Mutating a nanobody against an Mss4-like protein

The target was an Mss4-like protein from Sordariales, possibly a single domain of it: MSAPYHGSCLCDGVRFTVSSGPMGITECYCGHCRKGSGGNSQIMAVFAGKDVTFESGQDRVATYTFTNTTSGKGKDKTFCKTCGAQLWTVPDAAKSSNLLLIRTSLLDEGLEMKPDNAIFTRTRPAWVPAIEGVENHEAAP

The starting nanobody, numbered sequentially rather than by an antibody scheme, was: QVQLQESGGGLVQAGGSLRLSCAASGSGTDFFSMTWYRQAPGKQREWVATMFVFGLLSYASSVEGRFTLSRDNAKNTVYLQMNSLKPEDTAVYYCNLKNYGREYWGQGTQVTVSS

Computed backbone of the complex, before any changes:
Amino acid sequence: MSAPYHGSCLCDGVRFTVSSGPMGITECYCGHCRKGSGGNSQIMAVFAGKDVTFESGQDRVATYTFTNTTSGKGKDKTFCKTCGAQLWTVPDAAKSSNLLLIRTSLLDEGLEMKPDNAIFTRTRPAWVPAIEGVENHEAAP
Amino acid sequence: QVQLQESGGGLVQAGGSLRLSCAASGSGTDFFSMTWYRQAPGKQREWVATMFVFGLLSYASSVEGRFTLSRDNAKNTVYLQMNSLKPEDTAVYYCNLKNYGREYWGQGTQVTVSS
């Protein structure tokens, strides 16, 4: 699977491309990811922010910062103001590195993006099976 | 192309400490996740600890509180500080690097913990 990658929000008002490959694909079961995605987990591909180019709709993008975290540090969730679709998350530790954790569901190529790993699996619902071949990390400190 | 060099293994008595190093060199080492695995004789390879590219540290329950990851960005090296070592920690330890959709393995370093 090779670059470029193509992303869009639900209403197509925001469109972007990614010119490089992901540095990893992570499935996260933490509470923020469950609430943020509205599902059991959130699957995110990690990209260098310098490689993301808006094709349209950059002015339709807004950011919500989670400040009530266990670490006390914020997480930024970037989303389309019109349709509400979440585009990516930037955890505080990744801000200085300009990394974007892009939801694979927004990528045209995302149907082929199996997670490499799952994190915070201690809070995976008991009725949700683990994905075969995916390395599980029960908790992250 | 990434090359990985593990070092720091050896023989140590139970309760002792070792620090493993995994030095990454070559192109494309600006962003990566680094994972330590270990394999004891006759057993399957086992995950030990991961430093994710986005800054998260994760440890297997069998080593949490005893092993600590750290990184020296100037040397492009990730360390595994192993304290309070037990005979069951005896294994070949491998570092694994993932970046830009690619995966690389080191050759391994032997850790032997005697009783």
């Amino acid at each position: 699977m090779s670059a470029p990658y193509h992303g869009s929000c639900l209403c197509d008002g925001v469109r972007f491309t990614v010119s490089s490959g992901p540095m990893g694909i992570t499935e996260c079961y933490c509470g923020h990811c469950r609430k943020g995605s509205g599902g059991n987990s959130q699957i995110m591909a990690v990209f260098a922010g310098k490689d993301v180019t808006f094709e349209s709709g950059q002015d339709r993008v807004a950011t919500y910062t989670f400040t009530n975290t266990t670490s006390g540090k914020g997480k930024d969730k970037t989303f389309c103001k019109t349709c509400g679709a979440q585009l990516w998350t930037v955890p505080d530790a990744a801000k200085s590195s300009n990394l974007l954790l892009i939801r694979t569901s927004l990528l045209d190529e995302g149907l082929e993006m199996k997670p490499d790993n799952a994190i915070f699996t201690r809070t995976r619902p008991a009725w949700v099976p683990a994905i075969e071949g995916v390395e599980n990390h029960e908790a992250a400190p | 192309q990434v090359q990985l060099q593990e070092s720091g293994g050896g023989l140590v008595q139970a309760g002792g400490s070792l620090r493993l190093s995994c030095a990454a060199s070559g192109s494309g080492t600006d962003f990566f996740s680094m994972t330590w695995y270990r394999q004891a004789p006759g057993k399957q390879r086992e995950w030990v600890a991961t430093m994710f590219v986005f800054g998260l540290l994760s440890y297997a329950s069998s080593v949490e509180g005893r092993f600590t990851l750290s990184r020296d960005n100037a040397k492009n090296t990730v360390y595994l500080q192993m304290n309070s070592l037990k005979p069951e920690d005896t294994a070949v330890y491998y570092c694994n690097l993932k970046n830009y959709g690619r995966e690389y393995w080191g050759q391994g370093t032997q850790v032997t913990v005697s009783s």

Every structure and binding outcome described here was computed, and none was measured.

The first variant put lysine in place of the nanobody's Phe54 and valine in place of Leu57, both in CDR2, and was predicted to be strongly deleterious. Phe54 had rested against the target's Val46, Leu101 and Ile119, whereas Leu57 only grazed target Ala140. The variant could not be placed reliably on the target. The cost of bringing a charge into a hydrophobic patch was a likely reason, and the starting design remained the current lead.

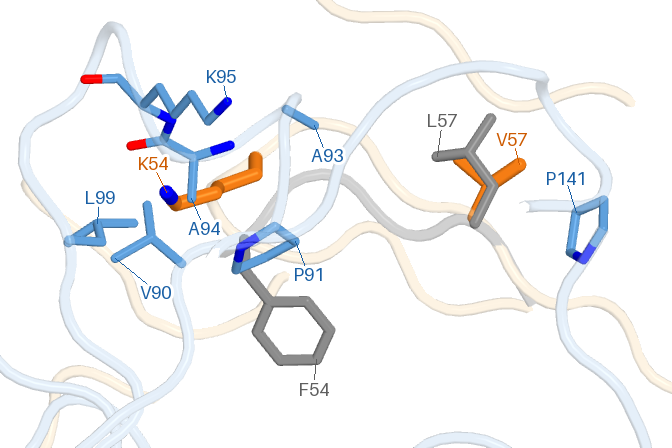
Lysine at 54 and valine at 57, laid onto the earlier pose near target Pro91, Ala94, Leu99 and Pro141, with old side chains gray, new ones orange and target residues blue. In every panel, a dashed line is a polar contact in that particular model; the text counts only contacts that most of the models share.

With glutamine in place of Phe52 and arginine in place of Leu56, the modelled interaction got much weaker. In the current lead's CDR2, Phe52 lay against target Asn117, Ile119 and His137, and Leu56 against target Ile119, Phe120 and Ala140. No dependable pose emerged for the variant. Polar side chains probably suited this largely nonpolar surface poorly, although neither mutation could be blamed alone.

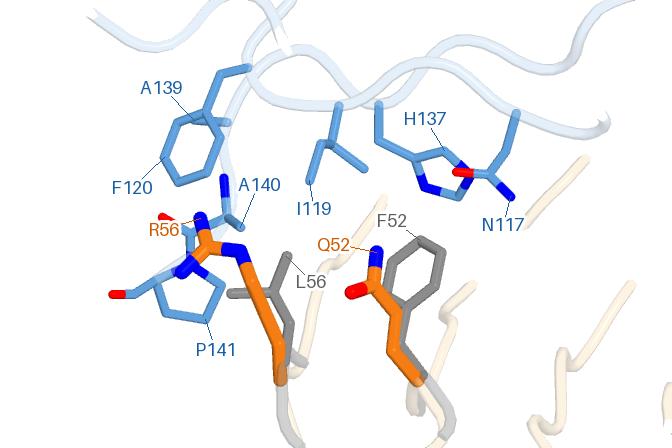
Glutamine at 52 and arginine at 56, overlaid on the earlier pose beside target Asn117, Ile119, Phe120 and His137.

Aspartate in place of Ser58 in CDR2, with glutamate in place of Lys98 in CDR3, was predicted to be highly deleterious. Ser58 had sat against target His137 and hydrogen-bonded to it, while Lys98 had no lasting contact. The variant's position on the target was uncertain, so either a disturbed histidine contact or the shift toward negative charge could have been responsible.

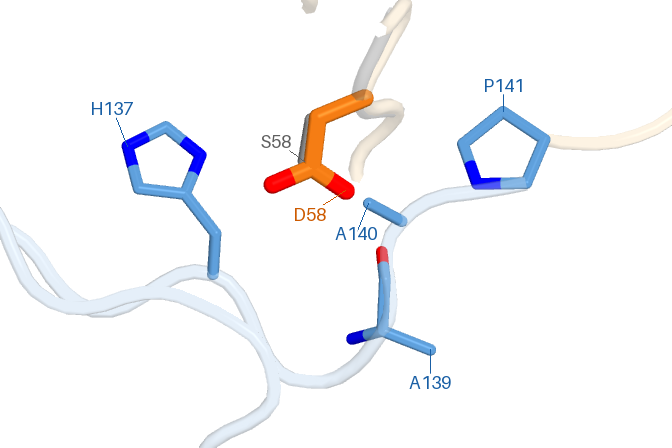
Aspartate in place of Ser58, superimposed on the earlier pose near target His137 and Ala139.

The next variant carried asparagine in place of Thr50 and tyrosine in place of Phe54, and its modelled interaction was weaker. Position 50 in CDR2 hardly reached the target before or after. Tyr54 kept target Val46 but lost Leu101 and Ile119, suggesting that the added hydroxyl fitted the patch poorly. The nanobody's Leu56 also traded target Ile119 for Pro141, and gains such as a hydrogen bond from its Ser33 to the backbone of target Met23 did not compensate.

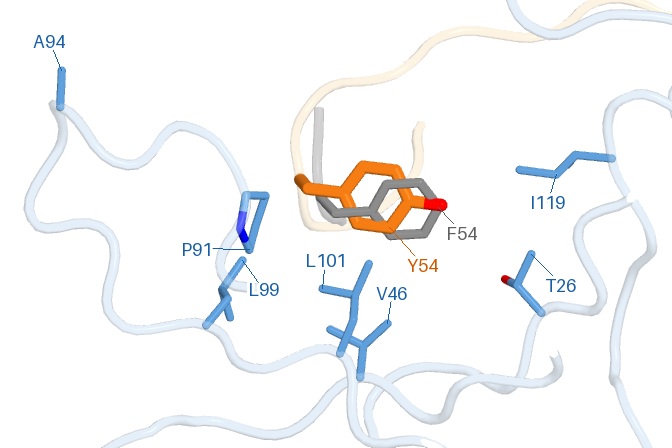
Tyrosine in place of Phe54, with target Val46, Leu101 and Ile119.

Valine in place of Leu57, together with arginine in place of Tyr100 in CDR3, was predicted to be strongly beneficial. Tyr100 had simply leaned on target Met23. Arg100 kept that packing, paired its backbone with the methionine's, and hydrogen-bonded to the backbone of target Gly21. Arginine offers both a nonpolar stem and a hydrogen-bonding tip, which plausibly suited this site. In CDR1, Phe31 left target Met23 and Leu99, while Phe32 settled onto target Met23, Gly24 and Val46. Val57 made no persistent contact, but an indirect contribution remained possible. Both mutations were carried forward in the current lead.

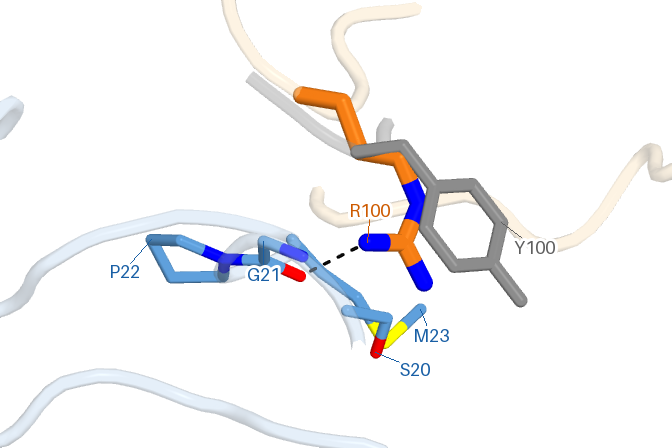
Arginine in place of Tyr100, alongside target Ser20, Gly21, Pro22 and Met23.

Threonine in place of Val53 and glycine in place of Phe54 made the modelled interaction far weaker. In the current lead, Phe54 covered target Thr26, Val46, Leu101 and Ile119. Glycine, having no side chain, gave all of these up and merely brushed target Ala93 and Leu99. Its CDR2 neighbour at 53 shifted from target Leu99 to Met23. Uncovering the hydrophobic patch was probably the larger cost.

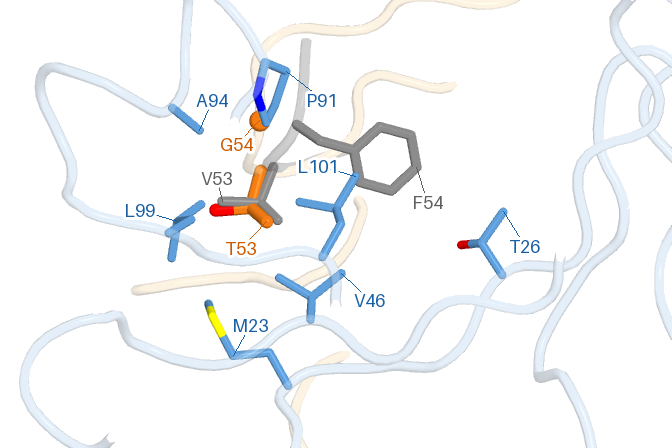
Threonine at 53 and glycine at 54, with target Met23, Val46, Leu99 and Leu101.

In CDR3, tyrosine in place of Asn99 and arginine in place of Gly101 were together predicted to be deleterious. Both original residues had only skimmed target Met23. Tyr99 found no stable partner, but Arg101 reached target Ile25, hydrogen-bonded to the backbone of Lys114 and formed a salt bridge with Asp116. Meanwhile, the nanobody's Arg100 lost its packing against target Met23. Attractive new contacts may thus have come at a neighbour's expense.

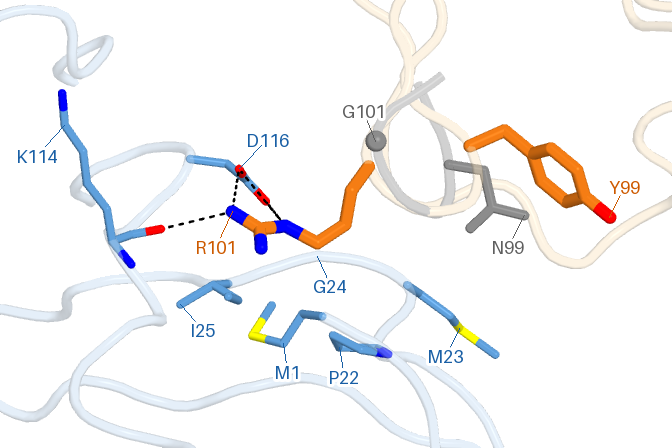
Tyrosine at 99 and arginine at 101, with target Met23, Ile25, Lys114 and Asp116.

Leucine in place of Phe32 and arginine in place of Ser58 left the modelled interaction much weaker. These mutations removed both the CDR1 ring lying over target Met23, Gly24 and Val46 and the serine bonded to target His137. No trustworthy pose resulted. Leucine may have been a poor substitute for a flat ring, and arginine may have been too bulky beside the histidine.

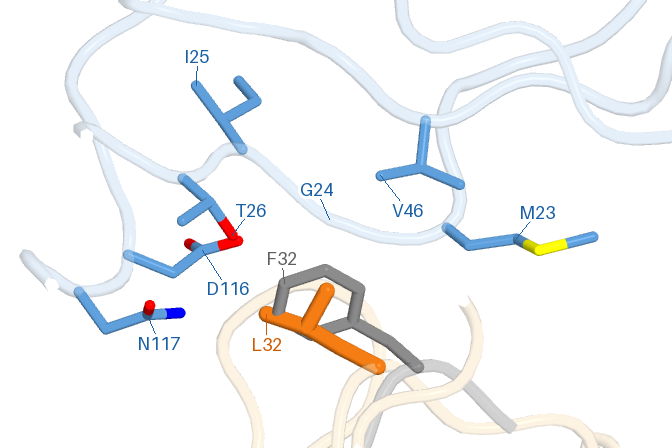
Leucine in place of Phe32, near target Met23, Gly24 and Val46.

A variant with asparagine in place of Asp30 in CDR1 and leucine in place of Lys98 was predicted to be deleterious. Packing between position 30 and target Met23 dwindled to a light touch, and position 98 lost its faint contact with target Glu135. Each mutation also removed a charge, but such small contact changes did not clearly explain the result.

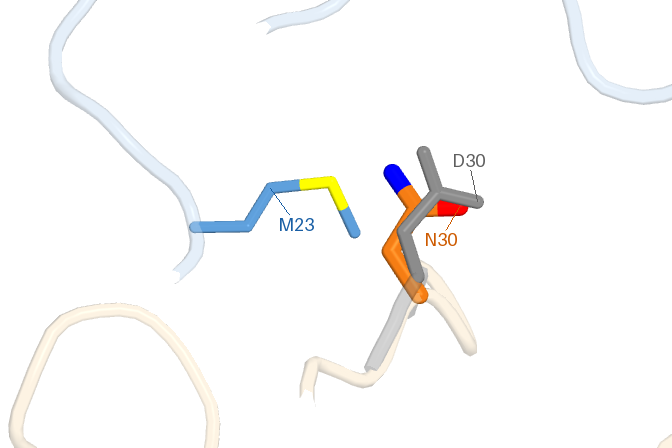
Asparagine in place of Asp30, beside target Met23.

With leucine in place of Gly28 in CDR1 and proline in place of Leu56 in CDR2, the modelled interaction got stronger. Position 28 had no regular target contact in either form, although the adjacent Thr29 now met target Ser97. Pro56 retained target Ile119 but lacked the leucine's packing against Phe120. Direct contacts offered little explanation. Replacing glycine and introducing proline both restrict a backbone, so the loops may have been held in more suitable shapes. This variant became the current lead.

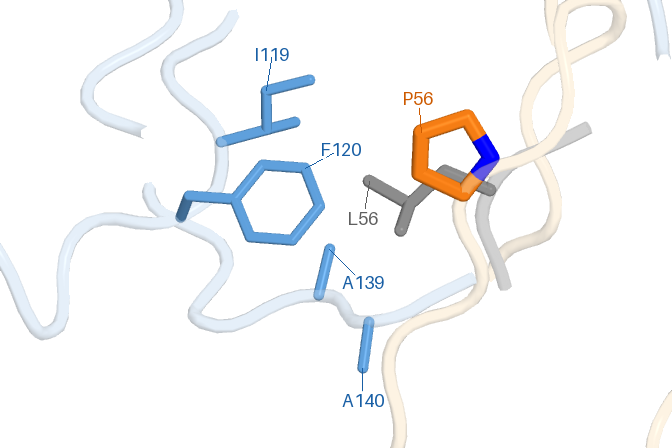
Proline in place of Leu56, with target Ile119, Phe120, Ala139 and Ala140.

Leucine in place of Phe52 and threonine in place of Arg100 were predicted to be severely deleterious as a pair. Leu52 abandoned target Asn117, Ile119 and His137 for Pro141. Thr100 still hydrogen-bonded to the backbone of target Met23, but no longer packed against that residue or bonded to target Gly21. The smaller side chains apparently could not cover the same surfaces.

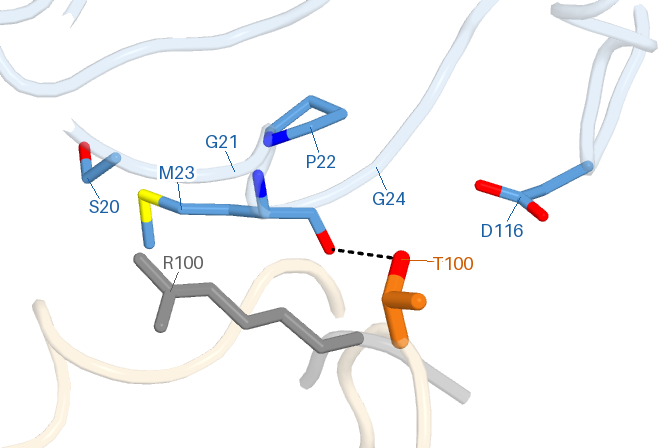
Threonine in place of Arg100, near target Gly21, Met23 and Asp116.

Within CDR1, phenylalanine in place of Asp30 and lysine in place of Phe32 greatly weakened the modelled interaction. Asp30 had only a glancing contact with target Met23 in the current lead, whereas Phe32 covered target Met23, Gly24 and Val46. The variant had no well-defined pose. A ring added at 30 seemingly could not make up for exchanging the ring at 32 for a flexible, charged chain.

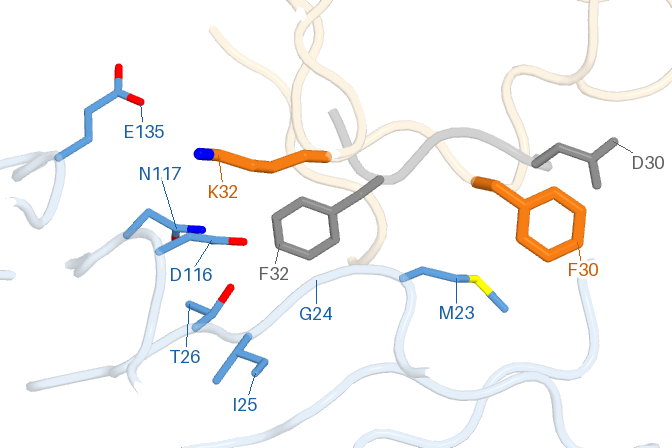
Phenylalanine at 30 and lysine at 32, with target Met23, Gly24, Ile25 and Asn117.

Tyrosine in place of Phe32, combined with threonine in place of Asn99, was predicted to be beneficial. Tyr32 preserved the ring's contacts, added packing against target Asn117, and hydrogen-bonded to both that residue and the backbone of target Ile25. The site thus seemed to offer polar partners for a hydroxyl without displacing the ring. Thr99 hydrogen-bonded to the backbone of target Met23, where asparagine had only packed.

The nanobody's Arg100 also rearranged, releasing target Gly21 to lie along Gly24 and Ile25 and bond to the backbone of Lys114, while its Pro56 lost target Ile119. The gain could not be assigned to either mutation alone, and both joined the current lead.

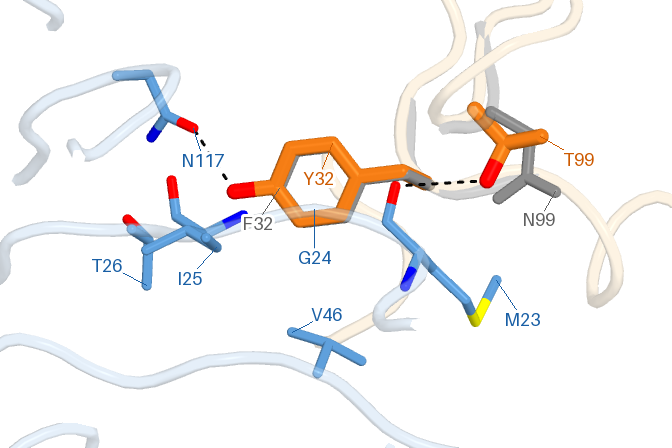
Tyrosine at 32 and threonine at 99, with target Met23, Ile25, Val46 and Asn117.

Methionine in place of Ser58 and tyrosine in place of Arg100 gave a far weaker modelled interaction. Met58 spread across target Ile119, Phe120, His137 and Ala139 but lost the hydrogen bond to the histidine. Tyr100 stayed on target Met23 and reached Met1 and Pro22, forfeiting the arginine's contacts with target Gly24, Ile25 and Lys114 and its salt bridge to Asp116. The nanobody's Tyr32 also swapped its bond to target Ile25 for one to Thr26. New packing apparently could not replace well-matched polar contacts.

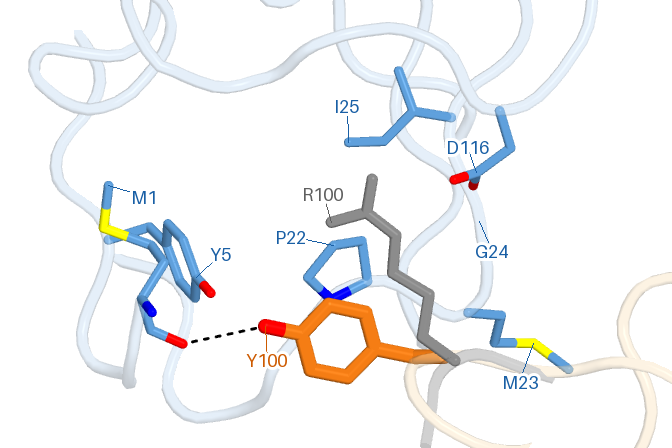
Tyrosine in place of Arg100, with target Met1, Pro22, Met23 and Asp116.

Asparagine in place of Thr29 and tryptophan in place of Tyr32 were jointly predicted to be deleterious. Asn29 hydrogen-bonded to target Ser97 instead of packing against it. Trp32 covered the target strand from Met23 to Thr26, as well as Val46, but lacked the tyrosine's hydrogen bonds. The nanobody's Arg100 also lost its bonds to the backbones of target Met23 and Lys114, so the larger ring may have upset the surrounding polar network.

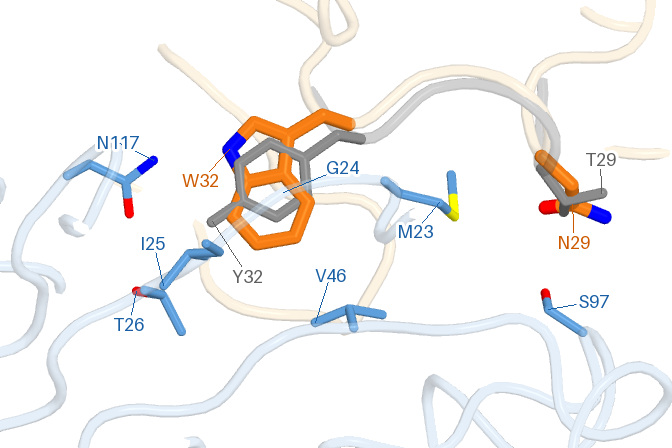
Asparagine at 29 and tryptophan at 32, with target Met23, Ile25, Ser97 and Asn117.

With tyrosine in place of Phe54 and glutamine in place of Ser58, the modelled interaction got weaker. Tyr54 gained a hydrogen bond to target Thr26 but lost Ile119, as the earlier tyrosine at this position had. Gln58 packed more widely than serine, yet hydrogen-bonded to the backbone of target Ala139 instead of His137. The nanobody's Pro56, which rested on target Phe120 in the current lead, lost that contact. The larger residues probably disturbed the seating of CDR2.

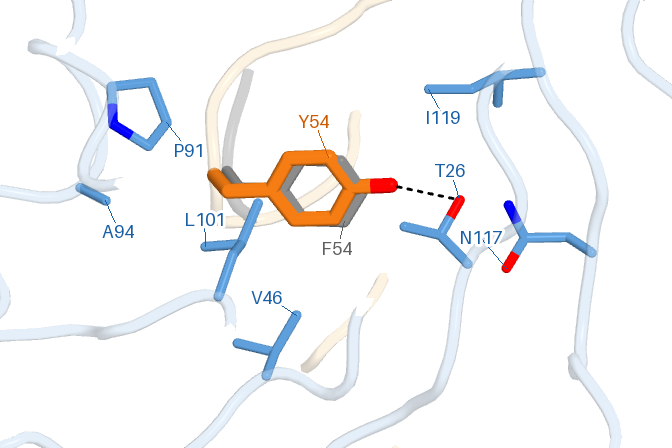
Tyrosine in place of Phe54, among target Thr26, Val46, Leu101 and Ile119.

Phenylalanine in place of Asp30, paired with leucine in place of Phe52, was predicted to be strongly deleterious. Phe30 settled on target Met23, Val46 and Leu99, while the nanobody's Tyr32 lost target Met23 and Val46, suggesting that the rings competed for one surface. Leu52 kept target Ile119 and His137 but lost Asn117. Both mutations had appeared in other poorly faring pairs, though neither was tested alone.

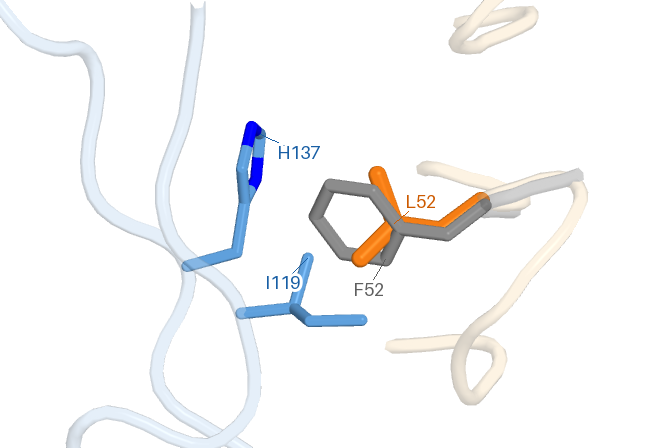
Leucine in place of Phe52 beside target Ile119 and His137, with the old binder laid onto the new pose.

The best design overall carried leucine in place of Gly28, tyrosine in place of Phe32, proline in place of Leu56, valine in place of Leu57, threonine in place of Asn99 and arginine in place of Tyr100. Its interface was confidently predicted, and its modelled interaction was far stronger than the starting design's.

Its sequence was: QVQLQESGGGLVQAGGSLRLSCAASGSLTDFYSMTWYRQAPGKQREWVATMFVFGPVSYASSVEGRFTLSRDNAKNTVYLQMNSLKPEDTAVYYCNLKTRGREYWGQGTQVTVSS

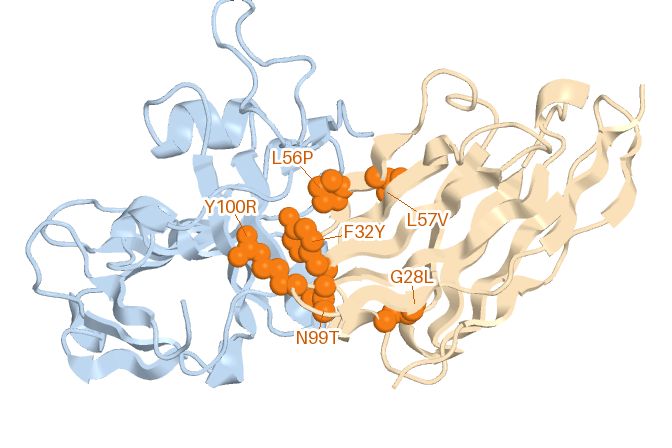
The whole final complex, with the target pale blue, the binder pale orange and side chains that differ from the start as orange spheres.

Taken together, the predictions favored a binder that covered the target's nonpolar strand surfaces with rings and met nearby polar groups with hydrogen bonds. Because mutations came in pairs, each positional preference remained an inference. In CDR2, they favored phenylalanine at 52, against target Asn117, Ile119 and His137, and at 54, against target Thr26, Val46, Leu101 and Ile119, with a small serine at 58 bonding to target His137. Supporting contacts joined the nanobody's Trp47 to target His137, Val53 to target Leu99, Pro56 to target Phe120, and the backbone of Val57 to that of target Ala140.

Around target Met23, the predictions favored tyrosine at 32 for combined packing and hydrogen bonding, threonine at 99 to engage the target backbone, and arginine at 100 to stretch toward target Lys114 and Asp116. They disfavored variants with charged or smaller residues at 32, 52 or 54, tryptophan at 32, tyrosine at 54, larger residues at 58, a competing ring at 30, or an uncharged replacement for Arg100. Added contacts were generally not predicted to help when they displaced these central ones.